# Mutations in a minibinder against a TetR family regulator

The target is a TetR family transcriptional regulator from Actinomycetes, or possibly one domain of it.

Target sequence: MEDATHTDAQRPRPRTGRPPLSEQSKAATRLRIAHEAVRLFTAQGVAKTSSAEIARAADISPRTLWRYFSAKEECVSPLLSAGVEALVTALRDRTPGQVFSEALRSLSVERSGNSWAIVQLVRLTRTEPGVRSVWVRTHLDAEPLIAEVIALRIGASPEDLRPRVQAAVLNVALRAAVEDFAWHPRDDGRSLDDTVREALAIAAEGLSD

Starting binder: MSEYDGLSEDEAIDAELADDFDNDELRRILRRKFDEFKAAGGGSIDDFYAALFESGFPQAYRNAPSPEDFLASL

Backbone model:
């Protein structure tokens, strides 16, 4: 008699050779929840938005929401996680012969396709402390991932001081750019990517004077 | 469709709690609380989970070192 219930029953195996449908479906569902949470919070604020409203808007049960998240503000985190994943992927992708400084200059945060929702989320951080907490924590959690990619590109250990400092500088520059774009809108047609390039150029100047 | 389709309401509730909580005493406490919730004019098991969410239950449960420590904090 099989005693594999704990092992075999945790995830369905793919039947067509593609990634497990349940894992792709979970990621899509989490992202849909995040979009709906940002929309509702923008329209009515966090305090006036119930978890039941978020669940209903995302076409899920409250039990599913409970399984994914510990608080309603946490429902926005999949948008930020998707942004971090896109950044890490972009930095990891390597054009033959491309040096790291060239990769940074060609970086596009808008390519992820979620930039509008992320800008709206960042606007909420001015007035919603719980959303700001998620925003700040995501940046702290992202730094080791960025250091890992930088270390790979420069041939170092991710625990070396150099990739750790470079990751922190990149992370702060990106955060400042997105915050500036979201909090101080311009009417001159500058894109989010333009703002990121400016922040990275400023960071590259260092602290000299 | 819920994976609990085809079960009575009581059976589906017990199955949902068994899936989410791996502690017999906690399941019994939550079952009792749900029955009280429903008797007081509350709705379905989904409404109960929504109420638990709004009370801060998921954060408290997940922050506890174990289900036993969580129970002790109740």
């Amino acid at each position: 008699m099989e005693d594999a219930t704990h092992t075999d029953a945790q995830r369905p195996r793919p039947r067509t050779g593609r990634p497990p449908l349940s894992e792709q479906s979970k990621a899509a569902t989490r992202l849909r929840i995040a979009h709906e949470a940002v929309r509702l919070f923008t329209a009515q604020g966090v305090a006036k938005t119930s978890s039941a409203e978020i669940a209903r808007a995302a076409d899920i049960s409250p039990r599913t929401l409970w399984r994914y998240f510990s608080a309603k503000e946490e429902c926005v985190s999949p948008l930020l996680s998707a942004g971090v994943e896109a950044l890490v992927t972009a930095l990891r992708d390597r054009t033959p012969g491309q040096v790291f400084s060239e990769a940074l200059r060609s970086l596009s945060v808008e390519r992820s396709g979620n930039s509008w929702a992320i800008v709206q989320l960042v606007r909420l951080t001015r007035t919603e402390p719980g959303v700001r907490s998620v925003w700040v924590r995501t940046h702290l959690d992202a730094e080791p991932l960025i250091a890992e990619v930088i270390a790979l590109r420069i041939g170092a250990s991710p625990e070396d001081l150099r990739p750790r400092v470079q990751a922190a500088v990149l992370n702060v520059a990106l955060r400042a750019a997105v915050e500036d774009f979201a909090w101080h809108p311009r009417d001159d047609g500058r894109s989010l990517d333009d703002t990121v390039r400016e922040a990275l150029a400023i960071a590259a100047e260092g602290l000299s004077d | 469709m819920s994976e609990y389709d085809g079960l009575s309401e009581d059976e589906a509730i017990d199955a949902e709690l068994a899936d989410d909580f791996d502690n017999d005493e906690l399941r019994r406490i939550l079952r009792r609380k749900f029955d009280e919730f429903k008797a007081a004019g509350g709705g379905s098991i989904d409404d109960f989970y929504a109420a638990l969410f709004e009370s801060g239950f998921p954060q408290a449960y997940r922050n506890a070192p174990s289900p036993e420590d969580f129970l002790a904090s109740l």

All structures and binding changes here are computed predictions for each variant, not measurements.

## 1. A50S and F57W

For A50S with F57W, the predicted call is no real difference. Binder A50, in helix 3, rests against target P62, whereas serine only grazes target S51, A52 and P62. In helix 4, the larger W57 makes fuller contact with target W66 than F57 does. A loss and a gain may cancel, and neither mutation is kept.

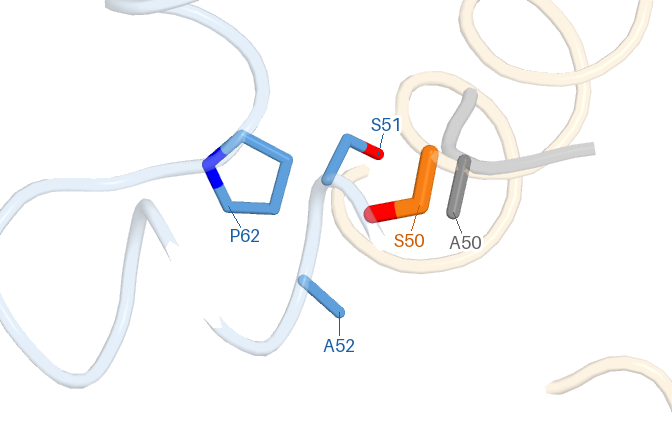
A50S near target S51, A52 and P62, with the old side chain gray, the new one orange and target residues blue. Dashes in these pictures mark polar contacts in a single prediction; a bond that most other predictions lack is treated as absent in the text.

## 2. D20Y

With D20Y, predicted affinity for the target falls. Binder D20, in helix 1, forms salt bridges with target R63 and R67. Tyrosine has no negative charge to offer these arginines, which may be why the mutant cannot be placed reliably. D20 stays.

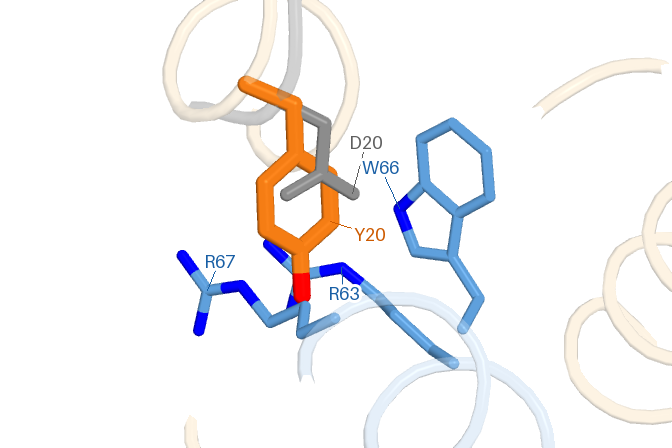
D20Y laid onto the earlier design's pose, with target R63, W66 and R67.

## 3. Y49M and Q59E

The Y49M and Q59E mutant is predicted to bind worse than the best design so far. Binder Y49, in helix 3, lies against target P62, R63 and W66, while Q59, in helix 4, just brushes target S70. The mutant's pose is uncertain. Losing the aromatic ring is a plausible cause, although the added charge could contribute. Both mutations are dropped.

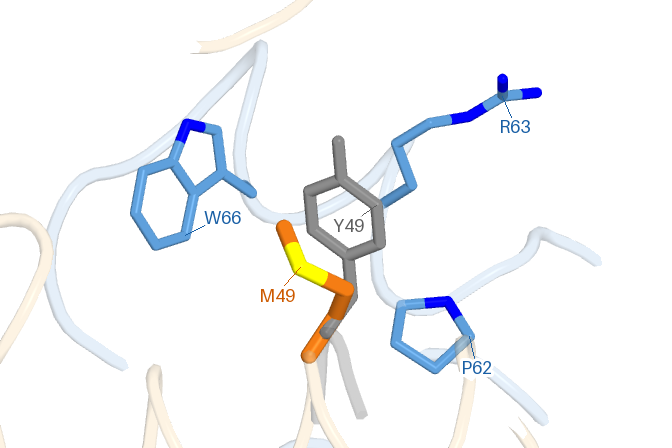
Y49M with target P62, R63 and W66.

## 4. E54Y

The modelled interaction suffers with E54Y. Binder E54, in helix 3, hydrogen bonds to both the backbone and the side chain of target S51. A bulky phenol probably cannot reproduce the carboxylate's geometry, and no dependable binding mode emerges. E54 is retained.

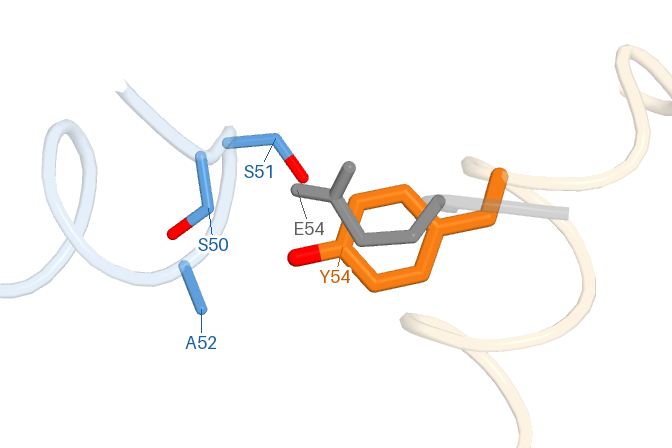
E54Y with target S50, S51 and A52.

## 5. E16M

E16M is expected to improve binding greatly. Binder E16, in helix 1, leans on target R63 without forming a salt bridge, and methionine keeps that contact. A flexible nonpolar chain may suit the hydrocarbon stretch of the arginine better. Elsewhere, binder E3 gains a salt bridge to target R67, while binder D19 loses its bridge to target R63. This mutant becomes the best design so far.

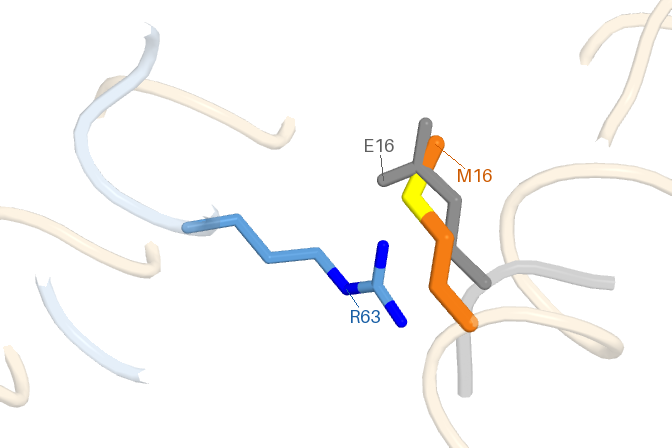
E16M beside target R63.

## 6. D19L and L52Y

Predicted affinity following D19L and L52Y turns out far lower. Binder D19, in helix 1, now only skims target R63, and L52, in helix 3, is at the edge of target W66. The mutant has no trustworthy pose. Such marginal contacts do not explain so large a loss, and both mutations are discarded.

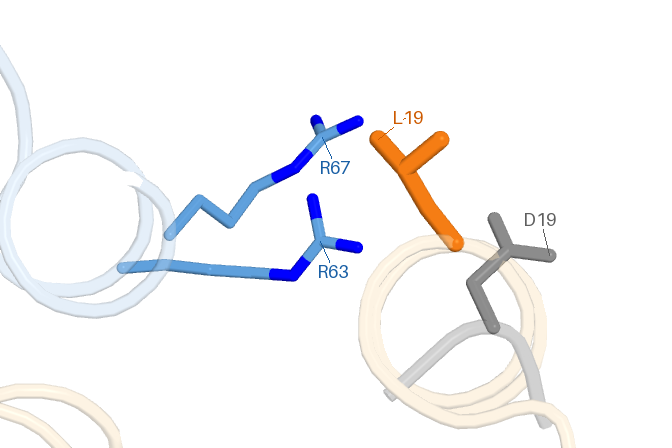
D19L laid onto the earlier design's pose, with target R63 and R67.

## 7. D19T and F53Y

For D19T with F53Y, the predicted call is far worse. Binder T19 remains as peripheral to target R63 as the aspartate. Binder F53, in helix 3, nestles among target S51, L65, W66, F69, S70, A71 and K72. Tyrosine keeps much of this packing and hydrogen bonds to the backbone of target F69 and A71, but loses contact with target K72. The pocket may accommodate a hydroxyl poorly, though D19T could share the blame. Neither is kept.

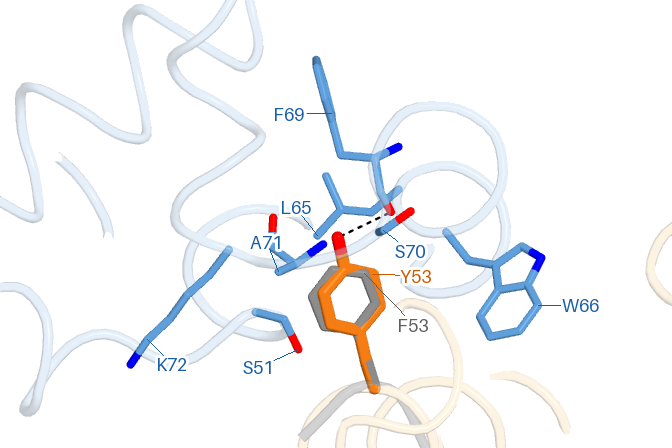
F53Y among target S51, L65, W66, F69, S70, A71 and K72.

## 8. Y49F

With Y49F, computed affinity falls steeply. The mutation removes only the hydroxyl from the binder ring that covers target P62, R63 and W66, yet the pose becomes unreliable. The hydroxyl therefore seems to matter, although it makes no identified hydrogen bond to the target that would explain why. Y49 stays.

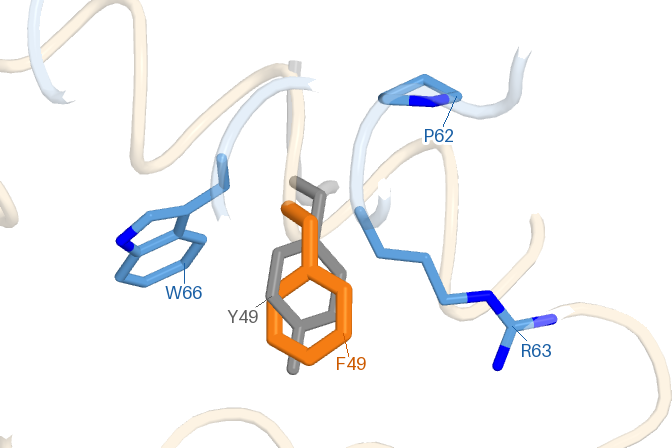
Y49F with target P62, R63 and W66.

## 9. F21D and Y49Q

The F21D and Y49Q mutant is predicted to be a much poorer binder than the best design so far. Binder F21, in the loop after helix 1, and Y49 both press against target W66. Polar replacements probably strip that tryptophan of nonpolar cover, and the mutant cannot be positioned with confidence. The two effects are not separable, and both mutations are dropped.

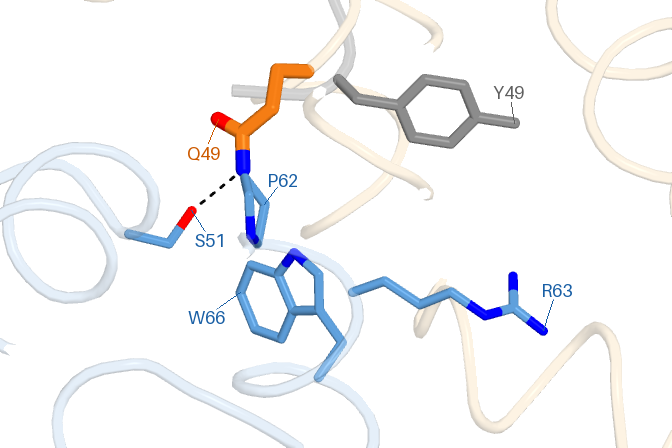
Y49Q with target S51, P62, R63 and W66.

## 10. M16H and Q59A

The predicted interaction suffers with M16H and Q59A. Binder H16 still meets target R63, but the salt bridge from binder E3 to target R67 disappears. Binder Q59 lightly touches target S70 and A71, and alanine reaches only S70. A rigid, polar imidazole may fit the arginine less well than methionine, though Q59A could also contribute. Neither carries forward.

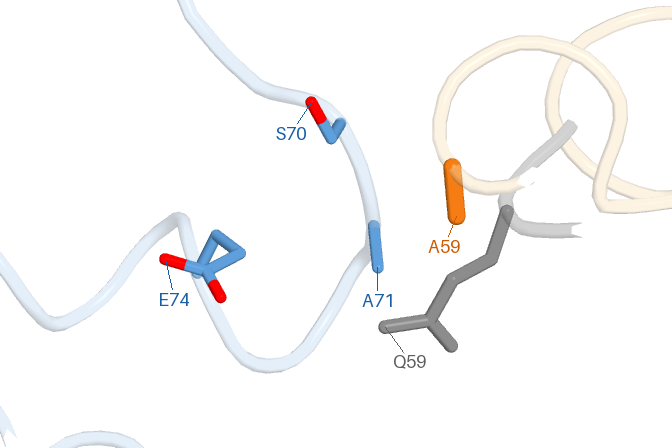
Q59A near target S70, A71 and E74.

## 11. E3S and F53I

If E3S and F53I were made, binding would be expected to weaken severely. Serine removes the charge that pairs binder E3, in the N-terminal loop, with target R67. Branched isoleucine probably cannot fill the space that binder F53 occupies beside target L65, W66 and F69. No clear pose results, and both mutations are discarded.

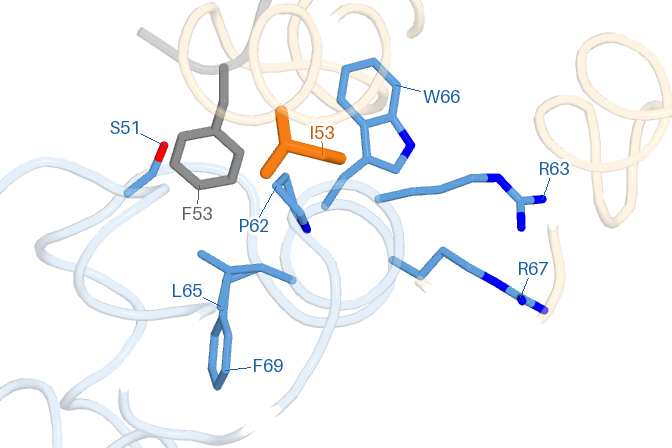
F53I laid onto the earlier design's pose, with target S51, P62, R63, L65, W66, R67 and F69.

## 12. E3D and E54L

Modelled affinity following E3D and E54L turns out much lower. Aspartate keeps the charge at binder position 3 but has less reach toward target R67. Binder E54 contacts target S50 and hydrogen bonds to target S51, bonds that a leucine side chain cannot make. The pose is uncertain, and the earlier E54Y result suggests that losing E54 contributes. Neither mutation is kept.

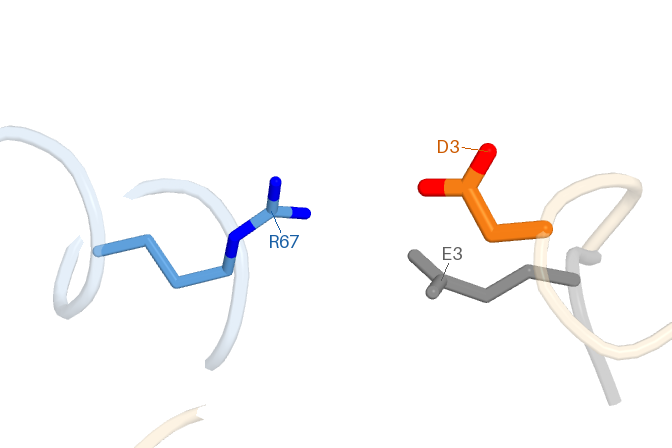
E3D near target R67.

## 13. F53K

For F53K, the predicted call is far worse. Lysine replaces the binder's ring with a charged chain at a site lined partly by target L65, W66 and F69 and bordered by target K72. Lost packing and the cost of burying a charge could both explain why no credible pose is found. F53 stays.

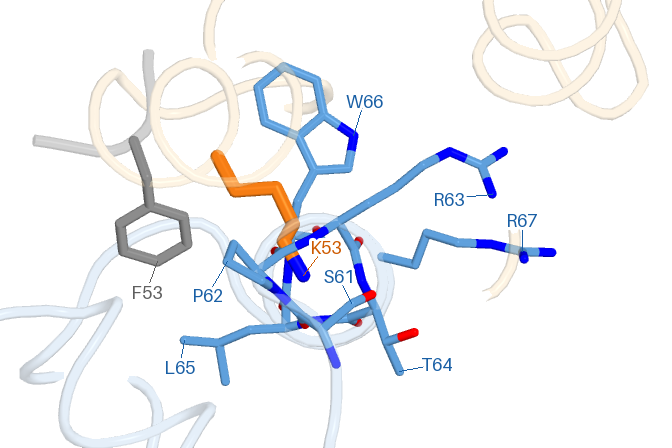
F53K laid onto the earlier design's pose, with target S61, P62, R63, T64, L65, W66 and R67.

## 14. F53H

With F53H, expected affinity drops sharply. Histidine preserves a flat ring at this binder position, but a smaller and more polar one, and the binding mode is again unresolved. Aromaticity alone appears insufficient for the pocket at target L65, W66 and F69. F53 is retained.

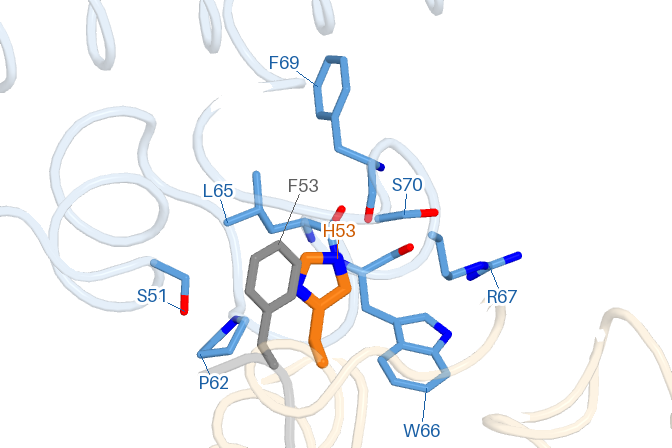
F53H laid onto the earlier design's pose, with target S51, P62, L65, W66, R67, F69 and S70.

## 15. R62Q

The R62Q mutant is predicted to bind less well than the best design so far. Binder R62, in helix 4, hydrogen bonds to target S70 and to the backbone of target W66 and F69. Glutamine loses these bonds and only brushes target S70, probably because it is shorter and offers fewer donors. R62 stays.

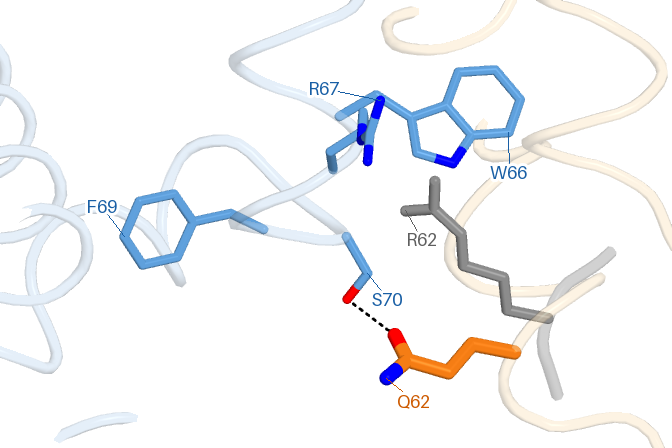
R62Q with target W66, R67, F69 and S70.

## 16. L30G and P58N

The modelled interaction benefits from L30G and P58N. Binder position 30, in helix 2, makes no lasting target contact before or after. Binder P58, in helix 4, sits against target W66 and S70. Asparagine stays against W66 and adds hydrogen bonds to the backbone of target W66 and F69, a plausible source of the gain, though it is not tested alone.

Nearby, binder D20 gains contact with target W66. Binder R62 now lies along target R67 and bonds to its backbone instead of that of target F69. Binder E3 loses its salt bridge to target R67, and binder F57 its packing with target W66. Both mutations enter the best design so far.

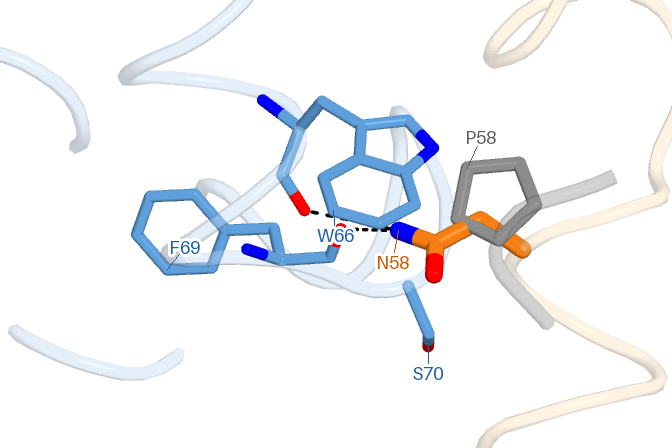
P58N with target W66, F69 and S70.

## 17. G56D and N63R

G56D with N63R is expected to improve binding. Neither binder position, both in helix 4, holds a steady target contact before or after, but the pose shifts. The backbone of binder A50 gains a hydrogen bond to target S51, and binder E54 settles against that serine. Binder N58 exchanges its backbone bonds and packing for a different hydrogen bond to target W66. The effect appears indirect and cannot be assigned to either mutation. Both are kept.

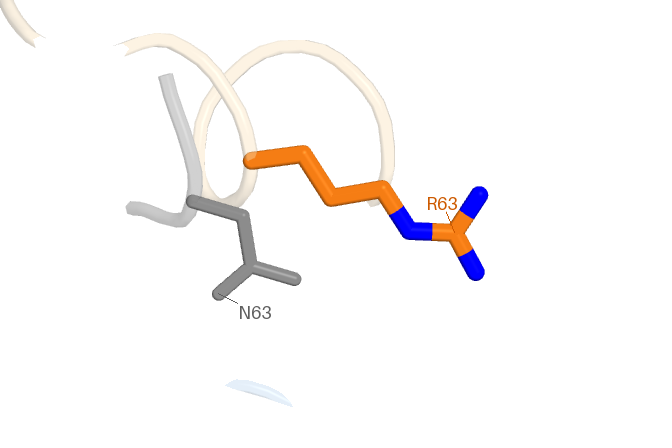
N63R in the binder, with no target residue close enough to be drawn.

## What the predictions favor

The best design overall carries E16M, L30G, G56D, P58N and N63R. It has a confidently modelled interface and is predicted to bind far better than the starting binder.

Final binder: MSEYDGLSEDEAIDAMLADDFDNDELRRIGRRKFDEFKAAGGGSIDDFYAALFESDFNQAYRRAPSPEDFLASL

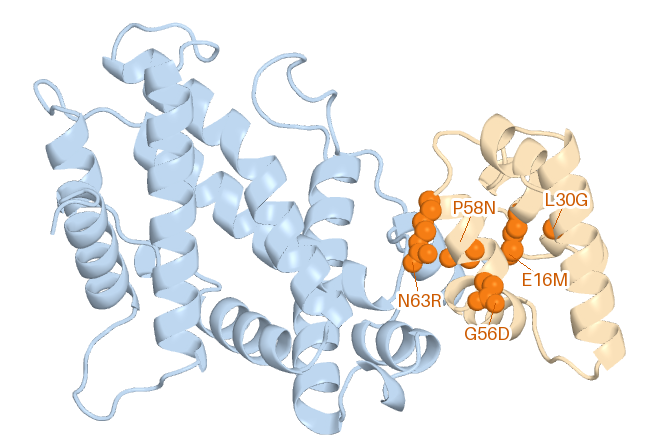
The final complex, with the target pale blue, the binder pale orange and side chains that differ from the start as orange spheres.

The predictions favor a nonpolar core around target W66, supplied by binder F21, Y49, L52 and F53. Position 53 prefers phenylalanine for the pocket at target L65, W66 and F69: lysine and histidine fare much worse alone, as do tyrosine and isoleucine in double mutants. Position 49 prefers tyrosine, hydroxyl included, over target P62, R63 and W66.

Around this core, the models favor aspartate at binder position 20 for target R63 and R67, and methionine at 16 against target R63. They also favor glutamate at 54 for hydrogen bonding to target S51, and arginine at 62 to reach the backbone of target W66. Asparagine at binder position 58 supplies another hydrogen bond, though its benefit is seen only alongside L30G. The salt bridges of binder E3 and D19 appear dispensable, since each is lost in a step that improves predicted binding.

The changes to avoid, on these predictions, are adding polarity or charge at binder position 53, trimming Y49, shortening R62, and replacing D20 or E54 with bulky uncharged side chains.